# Binder design against a bacterial four helix bundle protein

Target, a bacterial four helix bundle protein: MRVKTHKDLDIWKEGIEIVTTVYELTKTFPDFEKYGLTSQMQRAAVSIPSNIAEGAARNSKKEFIQFIYVALGSLSELETLLIISKKLNYLSDERYKLINNKIVDLRKKMLNFLKYLREKCELK

Starting binder: SIDSMSREEAIEEFDEELDEFVEELEELGEFSDEDIEEFAAAMRKLAEIFPKVALRLLRAFRGRR

Co-folded model of the target and the binder:
């Protein structure tokens, strides 16, 4: 068992919701994007909760911090791909706003959790 | 491996492993019943669409090797 705090479970839940939303949104993308934007967005989305889970499974807050940074990078990649998808008219403004709000909320929680972990490492 | 599973096999394995994980979370006593149910519902919604992805994530959450 690796889940230790309420923050871990909430961040996991929100990461899963982003994955589900991205897979649902990309169902309507053109078929020629199957190995392009669709694949890239789905990979970036899955990487977010996957890296959070991998970090939580380690016995080191220092390692957990590194996995959170990787997950934040994947979140930023997904954000860029969503902007591109909107500019290509694959996403309505309403659908874009929905997923963008989820990204903003998750980023805030991850950054707050990162601050918590860094403080614990520095206190030793 | 998960990749070799049929869709039906992945769903069956996911359901079993999620039930086990929910019991583990309940035994910790650190989470409300509502938080656990919201997490489980999010996992089940993903599994309805992409059961292999859901199973892979669930195993990562459990730390299974």
């Amino acid at each position: 068992m690796r889940v230790k705090t309420h923050k871990d479970l909430d961040i996991w839940k929100e990461g899963i919701e982003i994955v589900t939303t991205v897979y649902e949104l990309t169902k309507t993308f053109p078929d020629f994007e199957k190995y392009g934007l669709t694949s890239q967005m789905q990979r970036a989305a899955v990487s977010i909760p996957s890296n959070i889970a991998e970090g939580a499974a380690r016995n080191s807050k220092k390692e957990f911090i590194q996995f959170i940074y990787v997950a934040l990078g994947s979140l930023s990649e997904l954000e860029t791909l969503l902007i591109i998808s909107k500019k290509l008219n694959y996403l309505s403004d309403e659908r874009y706003k929905l997923i963008n709000n989820k990204i903003v909320d998750l980023r805030k929680k991850m950054l707050n959790f990162l601050k918590y972990l860094r403080e614990k490492c520095e206190l030793k | 491996s998960i990749d070799s599973m049929s869709r039906e096999e992945a769903i069956e394995e996911f359901d079993e492993e999620l039930d086990e994980f929910v019991e583990e979370l309940e035994e910790l006593g650190e989470f409300s019943d509502e938080d656990i149910e919201e997490f489980a519902a999010a996992m089940r919604k993903l599994a309805e669409i992409f059961p292999k992805v859901a199973l892979r994530l669930l195993r990562a959450f459990r730390g299974r090797r």

All structures and binding outcomes here are computed predictions, untested by experiment.

## Asparagine in place of Phe50

The binder's Phe50 sits in a loop against the target's Tyr23, so what happens when it becomes a small, polar asparagine?

Predicted affinity rises sharply, and this design becomes the reference. Asn50 still meets Tyr23. Elsewhere, binder Phe39 and Leu57 reach target Lys13 and Ile16 respectively, the backbone of binder Ala60 hydrogen-bonds to target Arg2, and binder Ala42 leaves Ile16. Asparagine may suit the loop better and let the helices settle differently.

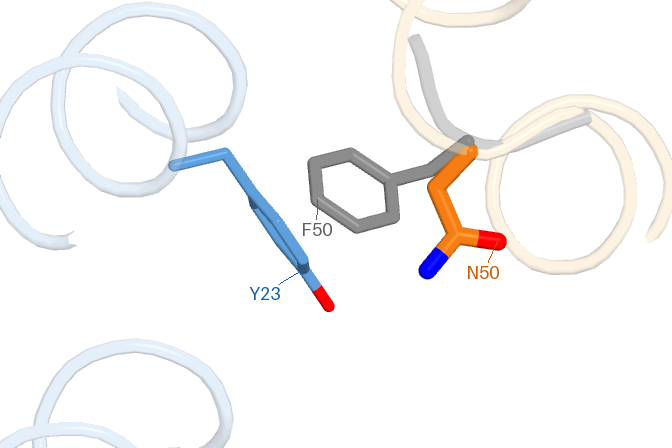
Asparagine (orange) in place of Phe50 (gray), with the target's Tyr23 in blue. Here and below, any dashes link polar atoms that lie close in one sampled model; the text follows the consensus of the predictions, so the two can differ.

## Glycine in place of Ser4

Does glycine make a difference at binder Ser4, a loop residue with no lasting hold on the target?

Predicted affinity holds steady, and the reference stays. Glycine makes no stable contact either, which probably explains the indifference, although binder Glu24 slips off target Met1 and binder Phe61 off target Pro49.

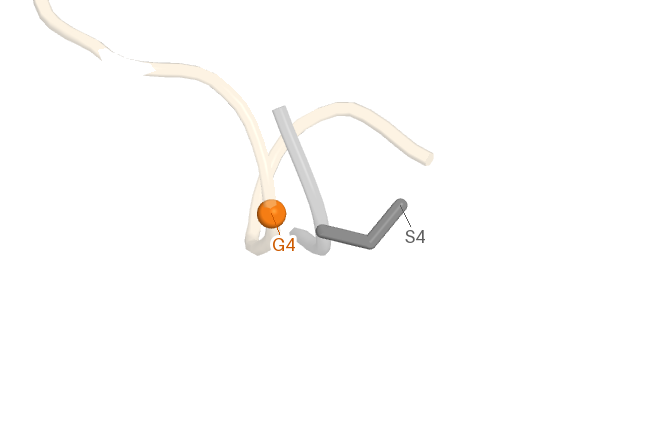
Glycine in place of Ser4, with no target residue near enough to draw.

## Tryptophan in place of Phe61

Phe61, on the binder's third helix, rests against target Trp12, Ile16, Pro49 and Ala53. What does a larger ring system do here?

Predicted affinity falls, so phenylalanine stays. Tryptophan keeps Trp12 and Ala53 but trades Ile16 and Pro49 for target Lys4, Asp8, Leu9, Ile52 and Ala56. Its bulk may push it out of a snug hydrophobic site toward charged neighbours.

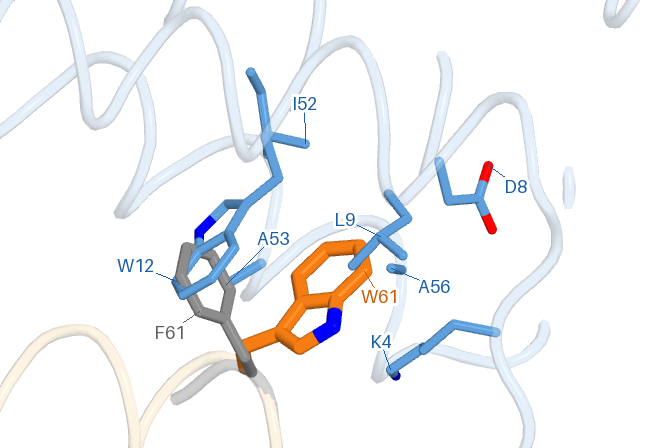
Tryptophan in place of Phe61, with target Lys4, Asp8, Leu9, Trp12, Ile52, Ala53 and Ala56.

## Alanine in place of Phe31, phenylalanine in place of Asn50

In the binder's loops, Phe31 covers target Val3, Thr5, His6 and Leu9, while Asn50 meets target Tyr23. What if the first loses its ring and the second regains one?

The result is a steep fall in predicted affinity, and neither edit is kept. Ala31 reaches only Leu9, and Phe50 still touches Tyr23. The lost packing may hurt, but undoing the earlier asparagine edit could explain the fall by itself.

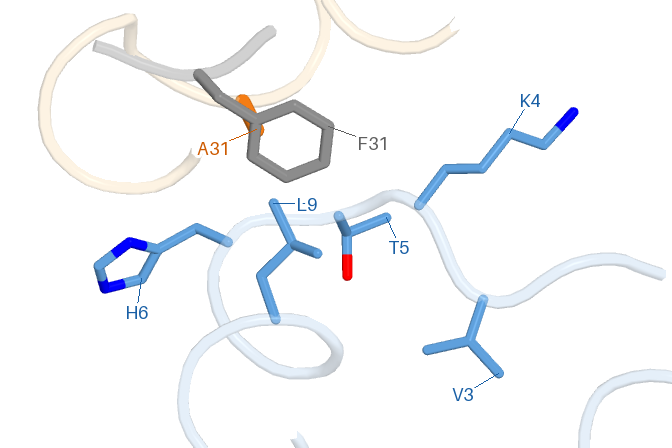
Alanine in place of Phe31, with target Val3, Lys4, Thr5, His6 and Leu9.

## Tyrosine in place of Phe39

Phe39, on the binder's second helix, touches target Leu9, Trp12 and Lys13. Does adding a hydroxyl matter?

Predicted affinity barely moves, and the reference stands. Tyrosine keeps Leu9 and Lys13, leaves Trp12 and hydrogen-bonds to target Asp10. The new bond may only repay the cost of taking polar groups out of water.

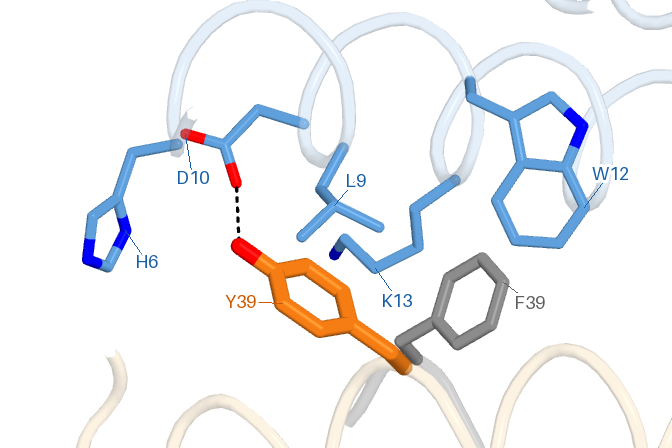
Tyrosine in place of Phe39, with target His6, Leu9, Asp10, Trp12 and Lys13.

## Tyrosine in place of Glu38

Glu38, on the binder's second helix, forms a salt bridge with target Lys13. How does a neutral aromatic residue compare?

Predicted affinity falls sharply, and glutamate stays. Tyrosine lies against Lys13 and hydrogen-bonds to target Glu17, while binder Phe61 shifts from target Ile16 and Pro49 to Leu9. The new contacts apparently cannot replace a negative charge beside the lysine.

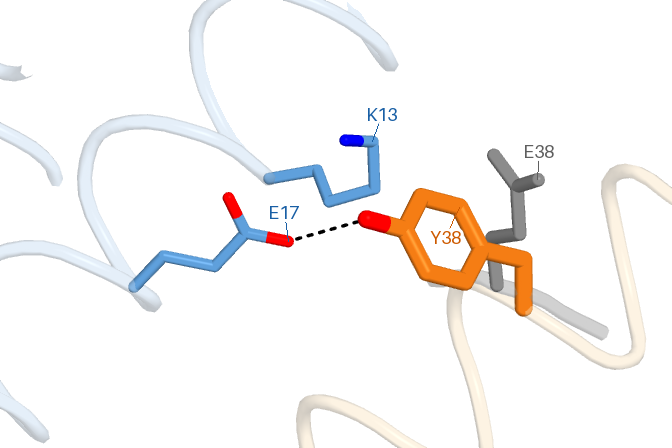
Tyrosine in place of Glu38, with target Lys13 and Glu17.

## Alanine in place of Leu57

Leu57, on the binder's third helix, nestles against target Ile16, Pro49 and Ser50. What follows from trimming it to a methyl group?

Predicted affinity falls a long way, and the edit is dropped. The binder can no longer be placed reliably, so its new contacts are unknown. Leucine probably serves as a hydrophobic anchor that alanine is too short to supply.

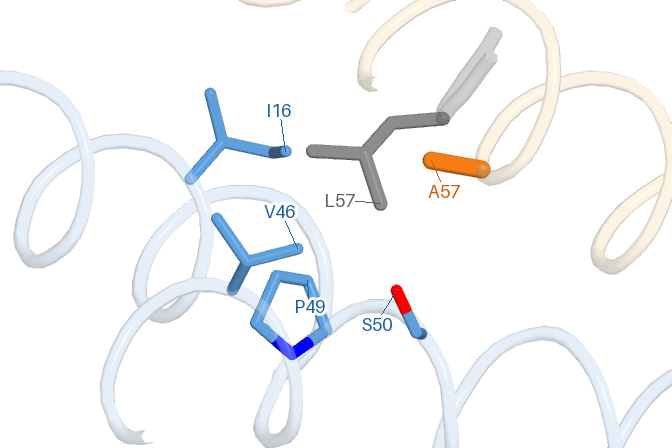
Alanine in place of Leu57, with target Ile16, Val46, Pro49 and Ser50.

## Isoleucine in place of Glu38

What does a branched hydrocarbon do where binder Glu38 pairs with target Lys13?

It brings a large fall in predicted affinity and is discarded. Isoleucine touches Lys13 but cannot form a salt bridge, and binder Phe39 loses that lysine. As with tyrosine, the missing negative charge is a likely cause.

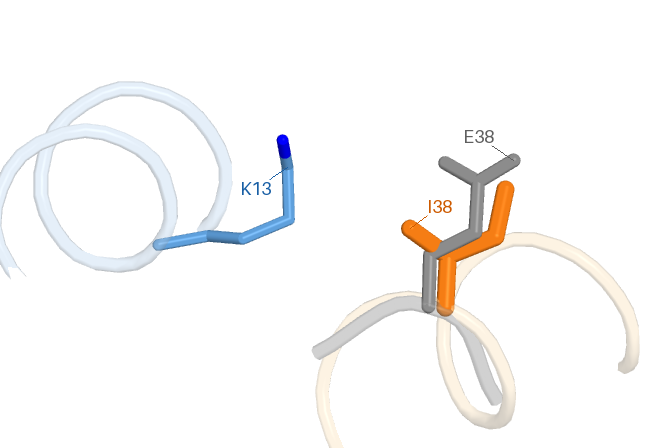
Isoleucine in place of Glu38, with target Lys13.

## Leucine in place of Glu30, alanine in place of Phe39

Binder loop residue Glu30 grazes target Lys4 and Thr5, and binder Phe39 lies against target Leu9, Trp12 and Lys13. How does the design fare without that charge and that ring?

Predicted affinity rises, and both edits join Asn50 in the new reference. Leu30 only brushes target Val3 and Lys4, and Ala39 keeps just Leu9. Binder Leu25 and Phe61 now reach Leu9 too, and binder Met43 meets Trp12, though Phe61 leaves target Ile16. Removing the ring may let its neighbours close in, but neither edit can be credited alone.

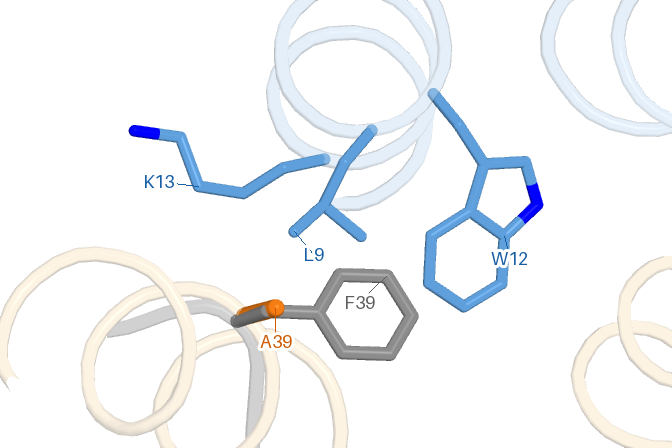
Alanine in place of Phe39, with target Leu9, Trp12 and Lys13.

## Tyrosine in place of Phe31

Binder Phe31 spans target Val3, Thr5, His6 and Leu9. What does a hydroxyl on this ring change?

Predicted affinity stays level, so phenylalanine remains. Tyrosine holds His6 and Leu9 and hydrogen-bonds to target Asp8, but gives up Val3 and Thr5. The gain and the losses seem to cancel.

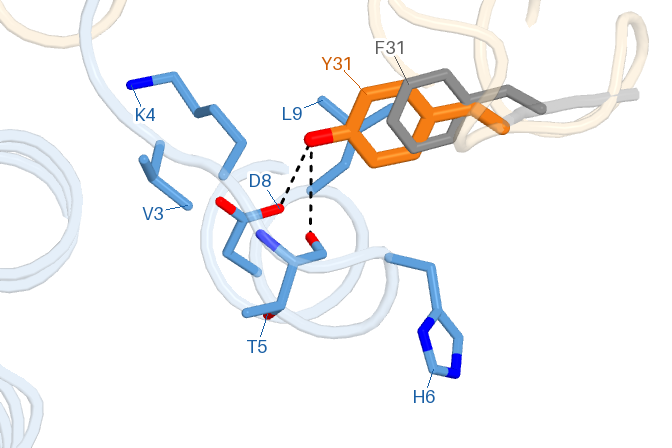
Tyrosine in place of Phe31, with target Val3, Lys4, Thr5, His6, Asp8 and Leu9.

## Lysine in place of Glu38, tyrosine in place of Leu58

Binder Glu38 pairs with target Lys13, while Leu58, on the binder's third helix, skims target Trp12. What comes of reversing the charge of one and enlarging the other?

Predicted affinity falls steeply, and both edits are dropped. Lys38 hardly reaches Lys13, and Tyr58 stays at the fringe of Trp12. Repulsion between the lysines would fit the earlier results at position 38, though the tyrosine may contribute.

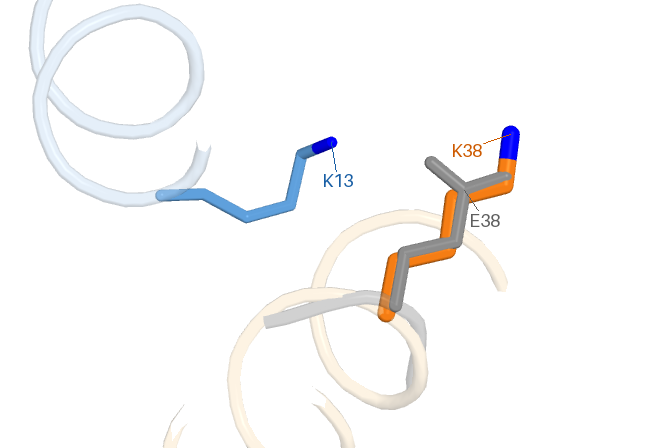
Lysine in place of Glu38, with target Lys13.

## Valine in place of both Leu28 and Leu46

Leu28, on the binder's first helix, brushes target Met1 and Val3. Leu46, on its second, sits against target Ile16, Val19 and Thr20. What if both are shortened?

A large fall in predicted affinity leaves the leucines in place. Val28 grazes Met1, Val46 retains only Val19, and binder Asn50 loses target Tyr23. Lost reach at position 46 seems the likelier cause, although valine also favors helices less and the edits are not separated.

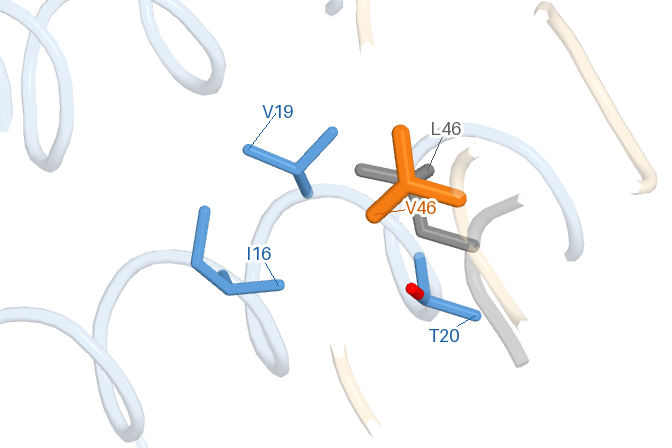
Valine in place of Leu46, with target Ile16, Val19 and Thr20.

## Tyrosine in place of Phe31, aspartate in place of Asn50

Binder Phe31 contacts target Val3, Thr5, His6 and Leu9, and binder Asn50 contacts target Tyr23. Does making both more polar matter?

Predicted affinity is about the same, and the reference is retained. Tyr31 again exchanges Val3 and Thr5 for a hydrogen bond to target Asp8, while Asp50 stays on Tyr23. Since the tyrosine alone changes little, position 50 appears to accept either small polar residue.

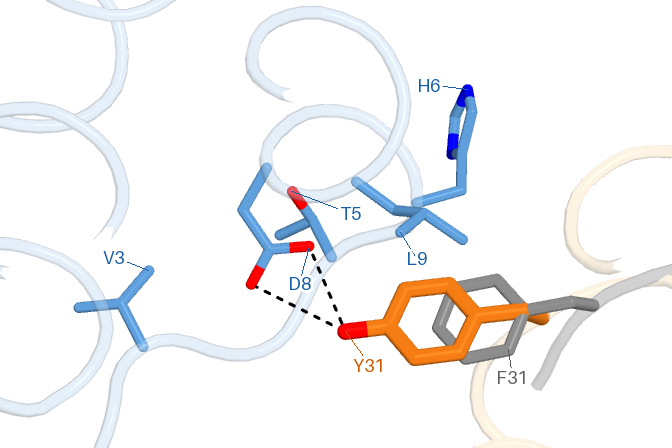
Tyrosine in place of Phe31, with target Val3, Thr5, His6, Asp8 and Leu9.

## Threonine in place of Asp35, aspartate in place of Glu38

On the binder's second helix, Asp35 just reaches target Leu9 and Glu38 bridges to target Lys13. What happens when one acid is removed and the other shortened?

There is no real change in predicted affinity, and neither edit is adopted. Thr35 settles against target His6, while Asp38 only grazes Lys13. A nearby negative charge may be enough without a direct salt bridge, or the threonine may offset the loss.

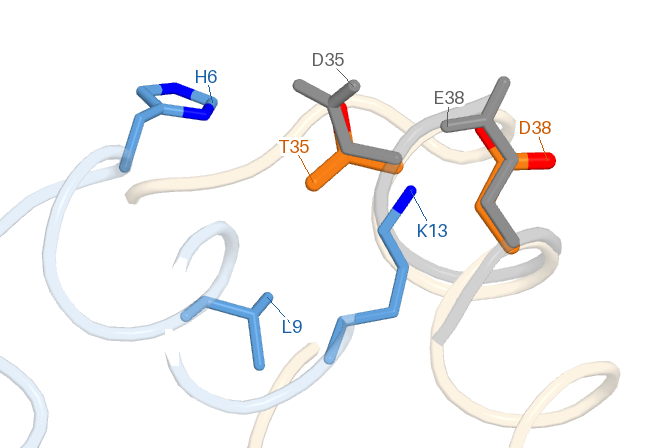
Threonine in place of Asp35 and aspartate in place of Glu38, with target His6, Leu9 and Lys13.

## Glutamate in place of Leu28, arginine in place of Glu48

Binder Leu28 lightly touches target Met1 and Val3, and Glu48, on the binder's second helix, has no regular target partner. What do new charges do here?

Predicted affinity hardly shifts, and the reference stays. Glu28 forms a salt bridge with target Lys4, while Arg48 finds no lasting contact. A bridge at the rim, where water competes, may be worth little.

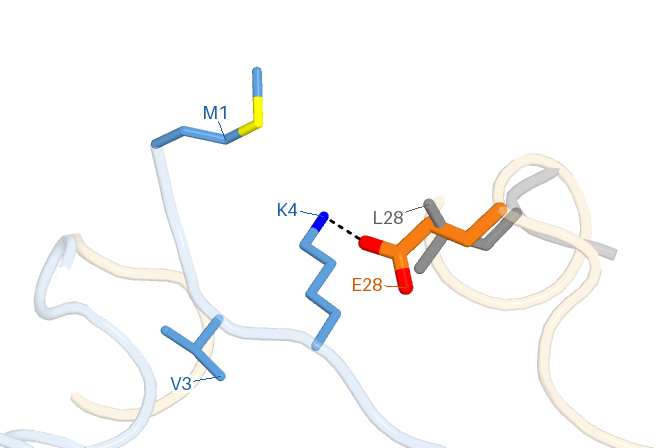
Glutamate in place of Leu28, with target Met1, Val3 and Lys4.

## Phenylalanine in place of Met43, asparagine in place of Arg62

Met43, on the binder's second helix, fits against target Trp12 and Ile16. Arg62, on its third, skims target Met1. How do a ring and a short amide compare?

Predicted affinity falls heavily, and both edits are set aside. Phe43 keeps Ile16 but loses Trp12, while Asn62 still skims Met1. The contacts point to position 43, though this pair cannot establish that.

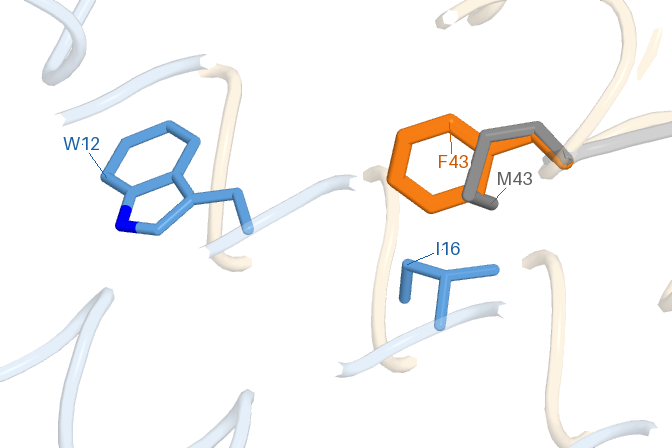
Phenylalanine in place of Met43, with target Trp12 and Ile16.

## Leucine in place of Ala42, valine in place of Phe61

Ala42, on the binder's second helix, is just within reach of target Lys13, Ile16, Glu17 and Thr20. Binder Phe61 now touches target Val3, Leu9, Trp12 and Ala53. What if one grows and the other shrinks?

Predicted affinity is essentially unchanged, so the reference stands. Leu42 meets Lys13 and Glu17. Val61 keeps all but Leu9 and adds a hydrogen bond between its backbone and that of target Arg2. Binder Asp35 gains a salt bridge to Lys13, while binder Leu46 leaves Ile16. These changes may balance out.

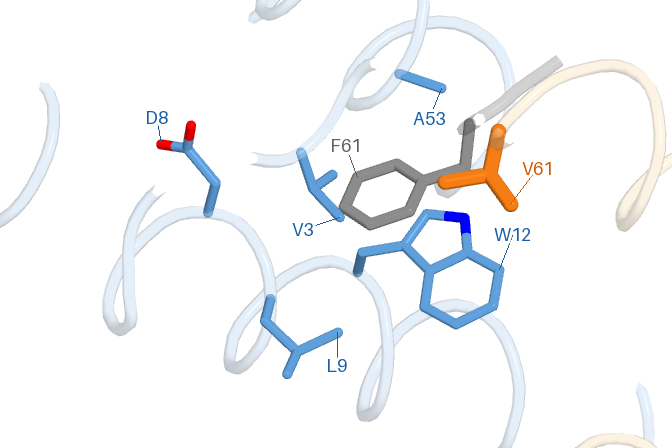
Valine in place of Phe61, with target Val3, Asp8, Leu9, Trp12 and Ala53.

## Phenylalanine in place of Met43

With binder Arg62 left alone, what does phenylalanine do where binder Met43 meets target Trp12 and Ile16?

Predicted affinity falls sharply, and methionine stays. Phe43 again holds only Ile16, while binder Phe21 loses Trp12 and binder Leu57 loses target Ser50. This edit alone is enough for a large fall, probably because a rigid ring disrupts a space that flexible methionine can fill.

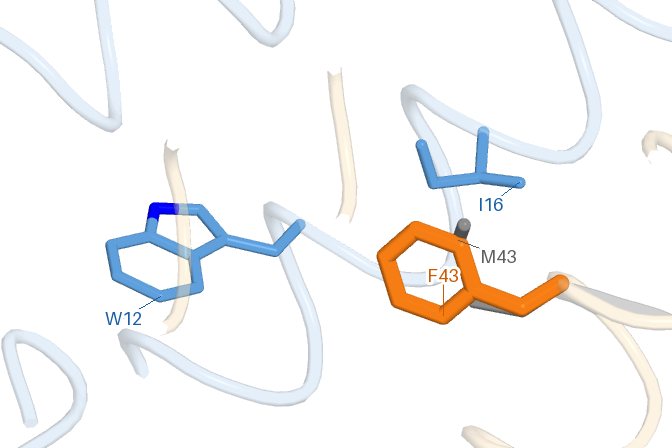
Phenylalanine in place of Met43, beside the target's Trp12 and Ile16.

## The final design and what this target wants

The best design overall carries leucine in place of Glu30, alanine in place of Phe39 and asparagine in place of Phe50. Its predicted affinity is far above that of the starting binder, and its interface is modelled with confidence.

Final binder: SIDSMSREEAIEEFDEELDEFVEELEELGLFSDEDIEEAAAAMRKLAEINPKVALRLLRAFRGRR

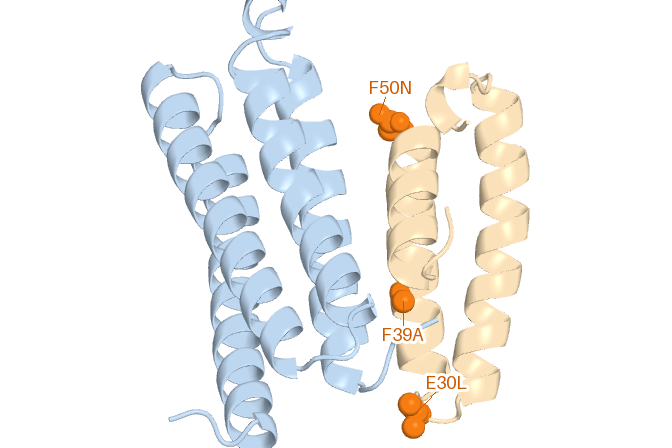
The final complex, with the target pale blue, the binder pale orange and the side chains that differ from the start as orange spheres.

The predictions favor a closely fitted hydrophobic surface over the target's Leu9, Trp12 and Ile16. On the binder, that means flexible methionine at 43, leucine at 57 and probably leucine at 46, supported by Phe21 and Leu25. Position 31 accepts either phenylalanine or tyrosine. Position 61 suits phenylalanine and tolerates valine, at least alongside Leu42.

They also favor an acidic residue at binder position 38 near target Lys13, a small polar residue at 50 beside target Tyr23, and alanine at 39 together with leucine at 30.

The predictions argue against phenylalanine at 43 or 50, tryptophan at 61, alanine at 57, and neutral or probably positive side chains at 38. Extra hydrogen bonds and salt bridges around the rim bring no clear predicted gain.